Engineer: The site on this IraD/Gp25-like domain-containing protein from Actinomycetota mixes aromatic and aliphatic side chains with charges and exposed loop backbone. How does a helical minibinder cover the greasy parts without stranding polar groups?

The target: MSADFIGRGWGFPLRPGPTGGIGMVDRDQEIQEAIRLVLGTAPGERPMRPEFGCGIHDLVFAAADGATAGHISREVRTALDRWEPRIDVADVVVAFDSVDVGTLYIEIHYTVKSTNDQRNLVFPFYTIPSGEGEAD

The starting binder: SLARRILRMLRHMQRFSEEEYPRRILERIVREFAEAKSMEEKVEVLRRRLREMEASGADDWETLYVRRMLRVLIRRLEERIRRRQ

The predicted pose of the binder on its target:
Amino acid sequence: MSADFIGRGWGFPLRPGPTGGIGMVDRDQEIQEAIRLVLGTAPGERPMRPEFGCGIHDLVFAAADGATAGHISREVRTALDRWEPRIDVADVVVAFDSVDVGTLYIEIHYTVKSTNDQRNLVFPFYTIPSGEGEAD
Amino acid sequence: SLARRILRMLRHMQRFSEEEYPRRILERIVREFAEAKSMEEKVEVLRRRLREMEASGADDWETLYVRRMLRVLIRRLEERIRRRQ
């Protein structure tokens, strides 16, 4: 079982990562999963770790506007700086969905410290702004 | 309407779900929510699926996120129902 043949065994081949090593793709996936875990968790949801998570979930009722986008960007950077030490956050960009009102896309641009690789990740965030007066 | 906005949100969540369990339960929620005839029935759909998810023991981030969103949506719908009174 060597790196120079396409796999046998459990039925699917391993793929080399961007740096050419077996398992480097798994490391990138682990970091991405950790980022999603931080962003998707509201503080208090993990009883043994009540500070863990991201403050964006307090904004679920906020208006979908530039002030909210700026607030989301700050909360995301704060949470990742605190809870994901394997990355340096270069930028956080928030875009609004053009069709589905209240859906936002949080684009995180980061560098993996150990490899200096630049990556990005898109995390959808859903809001239901206050003040809707439509009949049911 | 609020119900249509919620349905669109649930569909979007289902389309972008990465984990098998929350994806499957969102598919059921979308179908049942669309089929429910009244706001009260729509709330009951969400409450029933939330209880199912709470009983599952699943604690991946997507399942926790869906559970939180269901609670938010239930509260929003119940507030709308109360205001009609």
């Amino acid at each position: 079982m060597s790196a120079d043949f396409i796999g046998r065994g459990w039925g699917f081949p391993l793929r080399p990562g961007p740096t050419g090593g077996i398992g480097m793709v798994d490391r990138d996936q682990e970091i991405q999963e950790a980022i999603r875990l931080v962003l998707g968790t509201a503080p208090g949801e993990r009883p043994m770790r009540p500070e863990f998570g991201c403050g964006i979930h307090d904004l679920v009722f906020a208006a979908a506007d530039g002030a909210t986008a700026g607030h989301i960007s700050r909360e995301v950077r704060t949470a990742l700086d605190r809870w994901e030490p394997r990355i340096d956050v270069a930028d956080v960009v928030v875009a609004f969905d053009s069709v589905d009102v209240g859906t936002l896309y949080i684009e995180i641009h980061y560098t993996v410290k150990s490899t200096n690789d630049q990556r990005n990740l898109v995390f959808p965030f859903y809001t239901i702004p206050s003040g809707e007066g439509e009949a049911d | 309407s609020l119900a249509r906005r919620i349905l669109r949100m649930l569909r979007h969540m289902q389309r972008f779900s990465e984990e098998e369990y929350p994806r499957r339960i969102l598919e059921r929620i979308v179908r049942e929510f669309a089929e429910a005839k009244s706001m009260e029935e729509k709330v009951e759909v969400l409450r029933r699926r939330l209880r199912e998810m709470e009983a599952s023991g699943a604690d991946d981030w997507e399942t926790l996120y869906v559970r939180r969103m269901l609670r938010v949506l239930i509260r929003r719908l119940e507030e709308r129902i109360r205001r009609r009174q």

Analyst: Every structure and outcome here comes from a model, with nothing measured. Initially, binder helix 1 lies against target Tyr126 and Ile128, while helix 4 runs from target Leu37 past His57 to Phe61. Each candidate is compared with the reference, the best design so far.

Engineer: What do M13Y and F16V do in helix 1?

Analyst: Predicted affinity is far lower. Binder Met13 rested against target Tyr126, and Phe16 grazed it. The candidate has no reliable pose, so contacts cannot explain the loss.

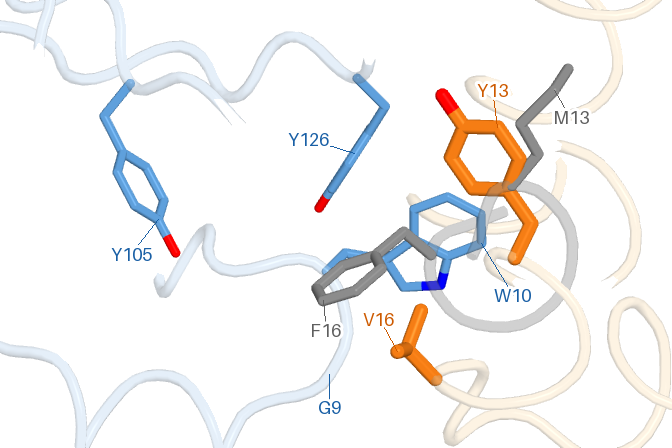
M13Y and F16V near target Tyr105 and Tyr126, with old side chains gray, new ones orange and target residues blue. The close-ups each come from a single predicted structure, whose polar contacts are dashed; only those that persist from model to model count as bonds in the text.

Engineer: And R15K, F16H and L73V?

Analyst: This candidate is predicted to bind far more tightly and becomes the reference. Lys15 forms a salt bridge with target Asp100 that arginine did not. His16 hydrogen-bonds to that carboxylate, as phenylalanine cannot, and leans on target Tyr126. Position 73 still only brushes the target. Pairing with Asp100 plausibly outweighs binder His12's lost hydrogen bonds and Glu18's lost salt bridge.

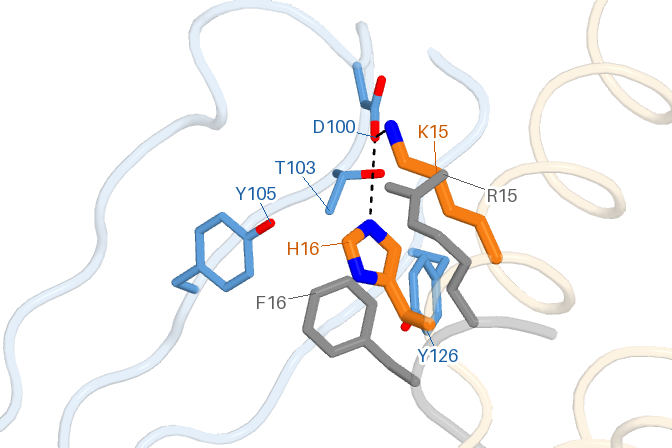
F16H and R15K with target Asp100, Thr103, Tyr105 and Tyr126.

Engineer: What about R5Q and M9Q, both in helix 1?

Analyst: The predicted effect is strongly negative. Neutral Gln5 gives up arginine's salt bridge to target Glu134, while Gln9 keeps methionine's neighbors and hydrogen-bonds to target Thr127's backbone. Binder Lys15 and His16 also release Asp100, so lost polar pairing may be responsible.

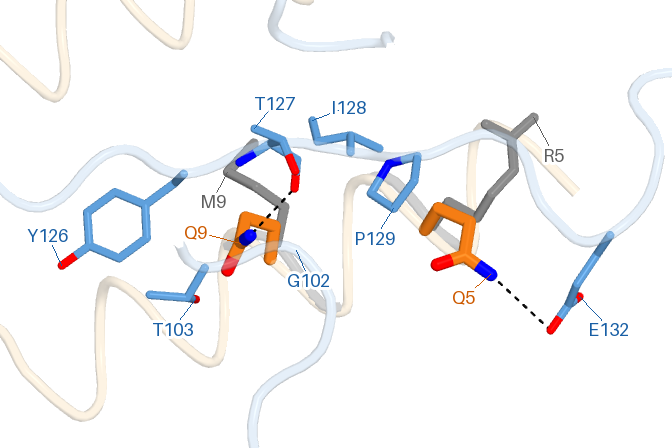
M9Q and R5Q beside target Tyr126, Thr127, Ile128 and Pro129.

Engineer: How do E19S and V72Y fare?

Analyst: Predicted affinity is about the same, so the reference stays. Loop position 19 is free either way. Tyr72 keeps valine's contacts with target Val60 and Phe61 and hydrogen-bonds to His57's backbone, but the pose shifts, trading contacts along binder helix 1.

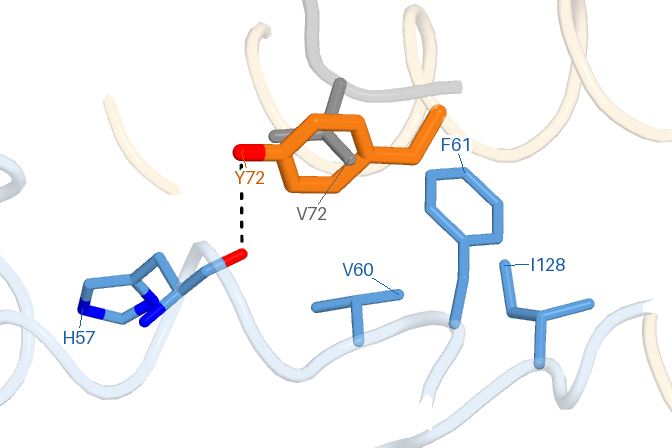
V72Y with target His57, Val60 and Phe61.

Engineer: Suppose we take R8N and W61Q.

Analyst: The pair is predicted to bind much more weakly. In helix 4, Trp61 covered target Arg36 and Phe123, whereas Gln61 reaches only Leu37. Losing the broad ring may matter, though Asn8 also drops arginine's contact with target Val101.

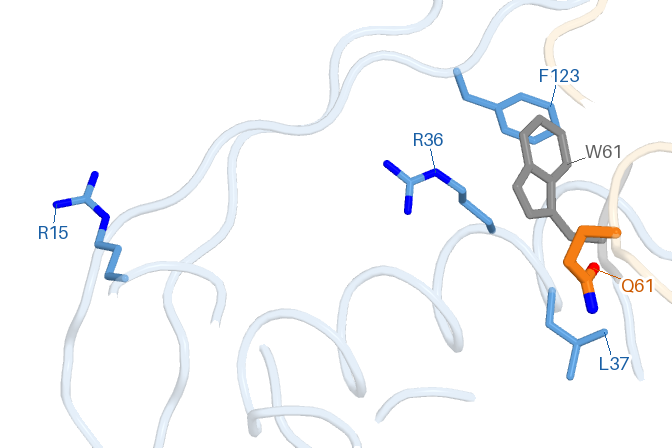
W61Q near target Arg36, Leu37 and Phe123.

Engineer: What happens with L64Y and R68G in helix 4?

Analyst: Predicted affinity is higher, and both changes carry forward. Leu64 skimmed target Leu37, while Tyr64 spreads across Leu37, Thr41, Glu45 and Arg46. Gly68 surrenders arginine's hydrogen bonds and its salt bridge to target Glu45, but binder Tyr65 gains a backbone hydrogen bond with target Gly40. Removing bulk may let the helix settle closer.

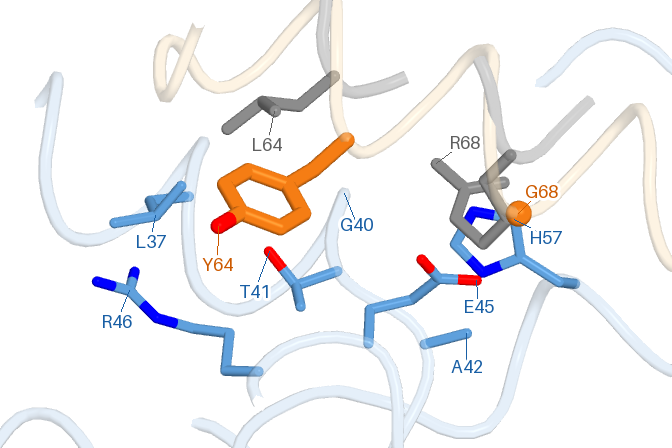
R68G and L64Y with target Leu37, Thr41, Glu45, Arg46 and His57.

Engineer: And R5K with R67H?

Analyst: The predicted effect is negative. Lys5 touches target Ile128 instead of pairing with Glu134, and His67 swaps a salt bridge to target Glu45 for a hydrogen bond. Arginine's reach and charge probably suit these carboxylates better.

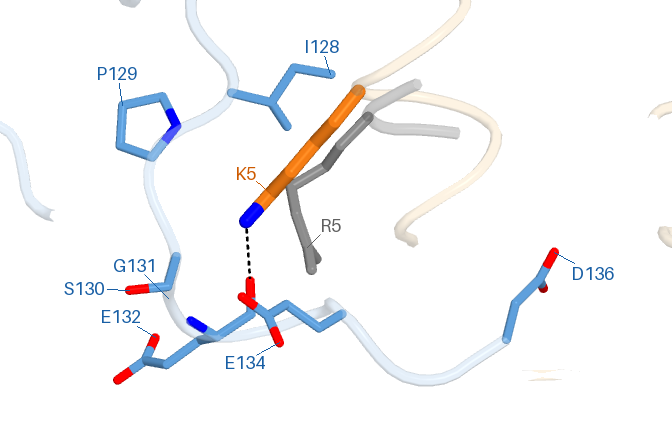
R5K near target Ile128, Gly131 and Glu134.

Engineer: What comes of S1R, M9E and Y65D?

Analyst: The predicted effect is roughly neutral, leaving the reference in place. Position 1 stays marginal, and Glu9 still lies along target Tyr126 and Ile128. Asp65 loses tyrosine's contacts with target Phe123, Phe125 and Tyr126, but keeps the Gly40 backbone bond and hydrogen-bonds to His57, which may compensate.

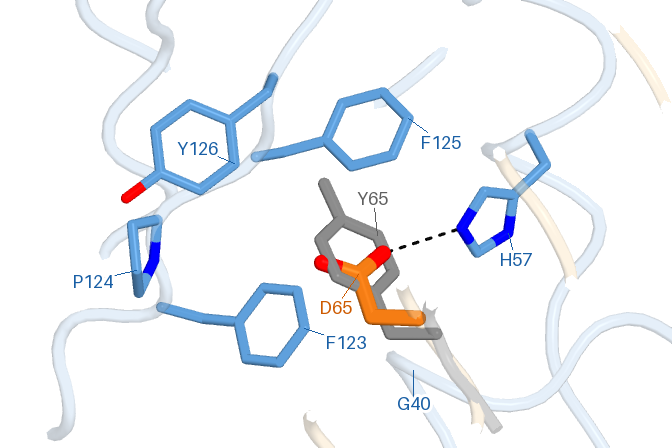
Y65D with target Gly40, His57, Phe123, Phe125 and Tyr126.

Engineer: How about V73L and R80E in helix 4?

Analyst: Predicted affinity hardly moves, and neither is kept. The longer Leu73 reaches target Phe61, which valine only brushed. Glu80 loses arginine's faint contact with target Asp136.

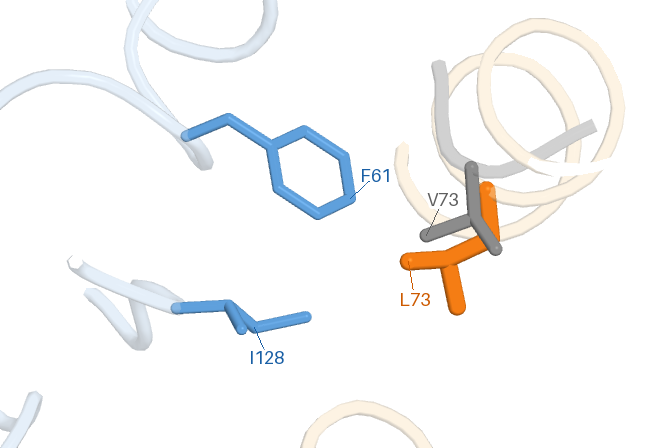
V73L beside target Phe61 and Ile128.

Engineer: And R8A with R49Y?

Analyst: It is predicted to bind about as tightly, so the reference holds. Neither position, in helices 1 and 3, steadily touches the target before or after. Binder Tyr65's bond to Gly40 disappears without evident cost.

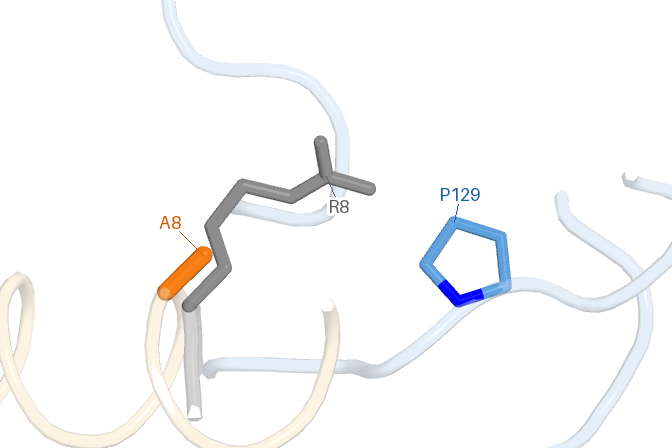
R8A with target Pro129.

Engineer: What do E54R and W61H do?

Analyst: This candidate is predicted to bind more tightly and takes over as the reference. In helix 3, Glu54 had no partner, whereas Arg54 forms a salt bridge with target Glu45. The smaller His61 ring keeps target Arg36 and Leu37 but loses Phe123. Binder Leu2 and Ile6 also reach target Phe61. The charge reversal plausibly helps, though it is not isolated.

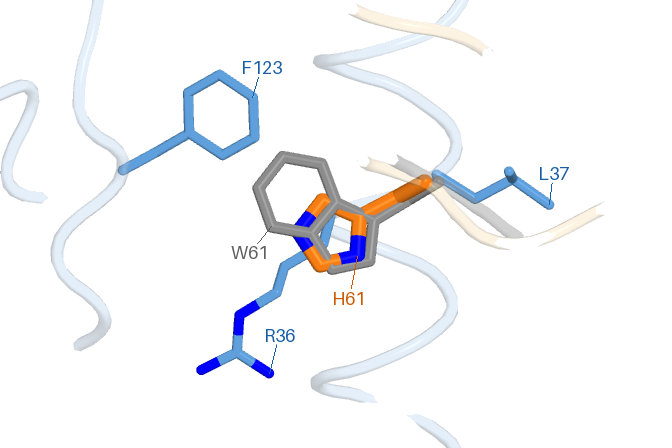
W61H near target Arg36, Leu37 and Phe123.

Engineer: What about Y64G with R80E?

Analyst: Predicted affinity is lower. Gly64 abandons the ring's coverage of target Leu37, Thr41, Glu45 and Arg46. Arg80, which in this reference hydrogen-bonds to target Asp136's backbone, gives way to an unengaged glutamate. Either loss could contribute.

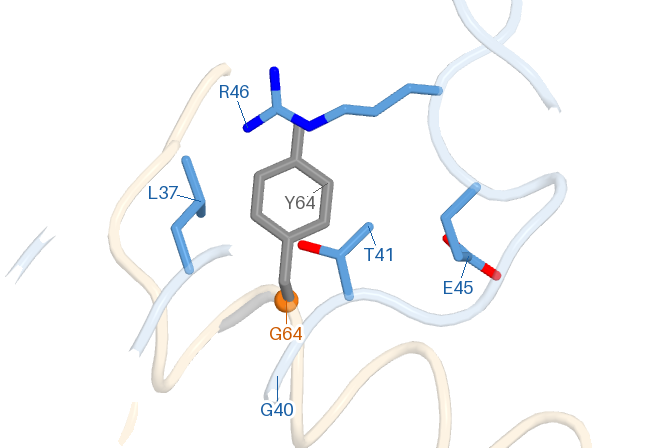
Y64G with target Leu37, Thr41, Glu45 and Arg46.

Engineer: And H61W alongside G68Q?

Analyst: It is predicted to bind more weakly. Trp61 regains target Phe123, and Gln68 contacts target Thr41, Ala42, Glu45 and His57, where glycine hardly touched anything. Yet binder Leu2 and Ile6 leave target Phe61, suggesting that added bulk disturbs the seating.

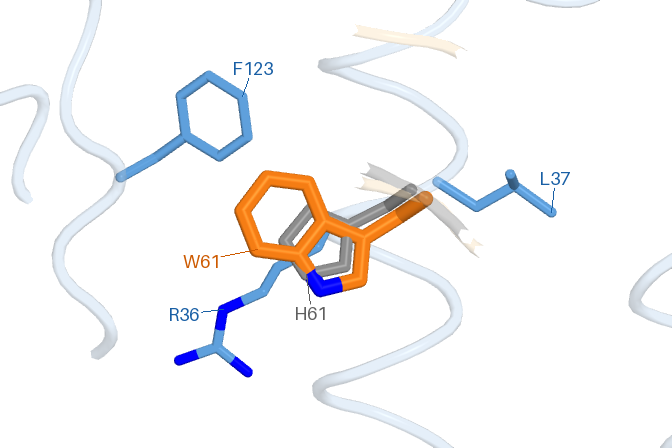
H61W near target Arg36, Leu37 and Phe123.

Engineer: How do A3G, Y65L and M69I compare?

Analyst: Predicted affinity is essentially unchanged, so the reference remains. Position 3 stays clear of the target. Leu65 keeps tyrosine's packing and the Gly40 bond, losing the hydrogen bond to target Tyr126. Ile69 retains target Val60 and Phe125, exchanging His57 for Tyr126. These hydrophobic replacements appear to cover similar ground.

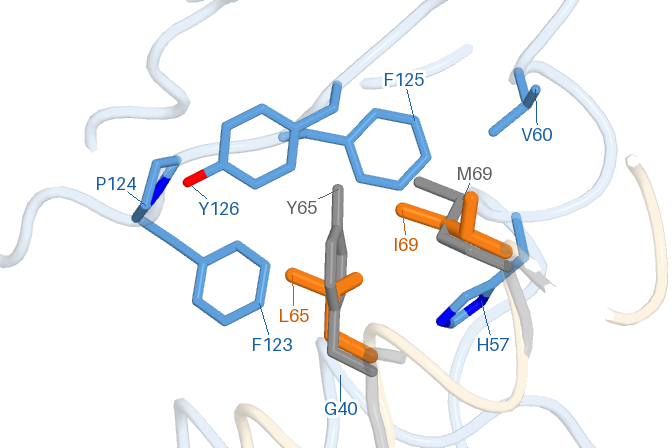
Y65L and M69I with target Gly40, Val60, Phe123, Phe125 and Tyr126.

Engineer: What of M9Y and P22V?

Analyst: The predicted effect is about neutral, and neither carries forward. Tyr9 adds target Val60 and Thr127 to methionine's contacts, perhaps offset by contacts lost at binder Ile6 and Met13. Position 22, in helix 2, remains outside the interface.

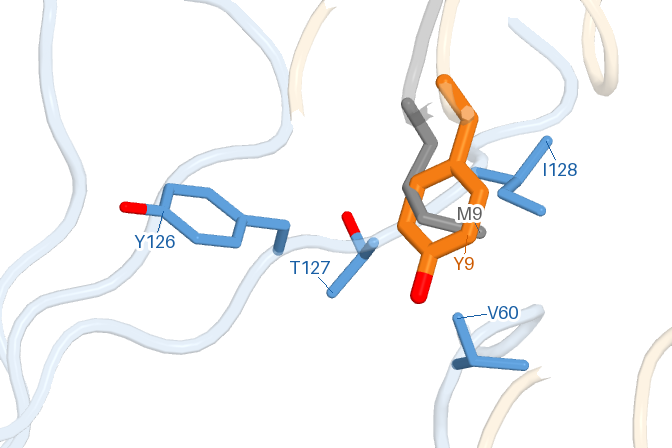
M9Y with target Val60, Tyr126, Thr127 and Ile128.

Engineer: And G68Y with R84K?

Analyst: Predicted affinity is far lower. Unlike glycine, Tyr68 hydrogen-bonds to the backbone of target Ile56 and His57, but binder Leu2 and Ile6 again leave target Phe61. Position 84 makes no steady contact either way, so crowding at 68 is the likelier cause.

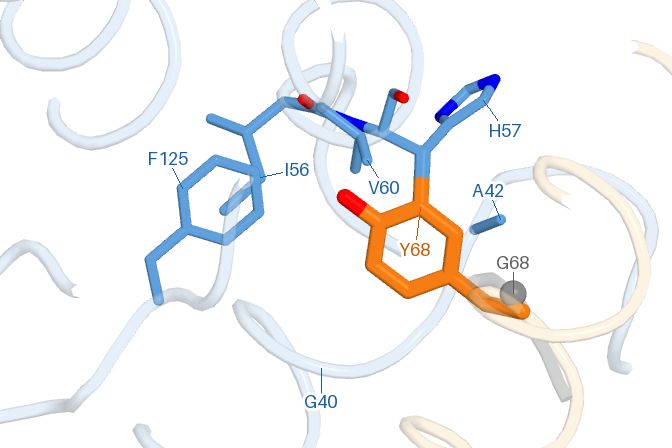
G68Y near target Ala42, Ile56 and His57.

Engineer: What happens with H12Q, G68N and R80E?

Analyst: The predicted effect is strongly negative. Gln12 keeps histidine's contacts with target Asp100 and Tyr126. Asn68 adds a hydrogen bond to target Gly40's backbone, but binder Leu2 and Ile6 lose their contacts with target Phe61. Glu80 replaces a hydrogen bond with like charge near target Asp136. Crowding and repulsion may both contribute.

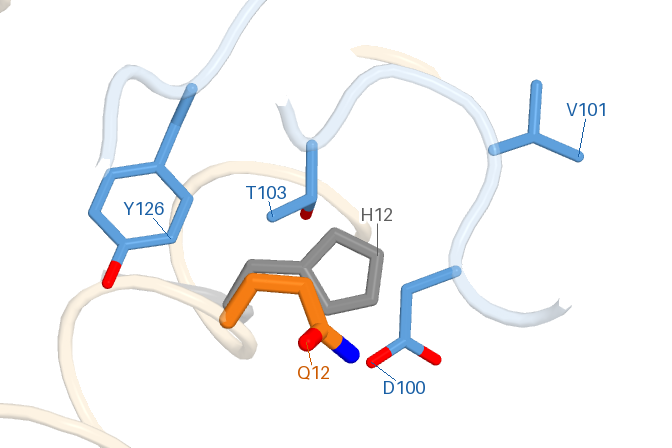
H12Q beside target Asp100 and Tyr126.

Engineer: Which design is best overall?

Analyst: The one carrying R15K, F16H, E54R, W61H, L64Y, R68G and L73V. Its modelled interface is confident, and it is predicted to bind far more tightly than the start.

Its sequence: SLARRILRMLRHMQKHSEEEYPRRILERIVREFAEAKSMEEKVEVLRRRLREMRASGADDHETYYVRGMLRVVIRRLEERIRRRQ

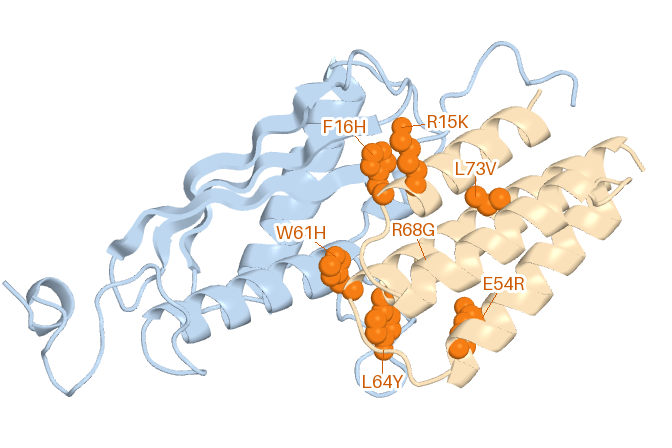
The final complex, with the target pale blue, the binder pale orange and side chains that differ from the start as orange spheres.

Engineer: So what does this target want?

Analyst: With the caution that changes came in groups, the predictions favor a broad ring at binder position 64 over target Leu37 through Arg46, a compact ring at 61, and glycine at 68. They favor arginines at binder 54, 67 and 71 around target Glu45, and at 80 near Asp136.

Hydrophobic binder residues 2, 6, 69, 72 and 73 cover target Val60 and Phe61, while Met9, His12, Met13 and Tyr65 meet target Tyr126. Positions 9 and 65 tolerate varied side chains. Binder Lys15 and His16 arrived with a large predicted gain, although their Asp100 contacts do not persist in the final model.

The predictions argue against bulk at 68 even when it adds contacts, against stripping the ring from 61 or 64, and against trading away arginines that pair with the target's carboxylates.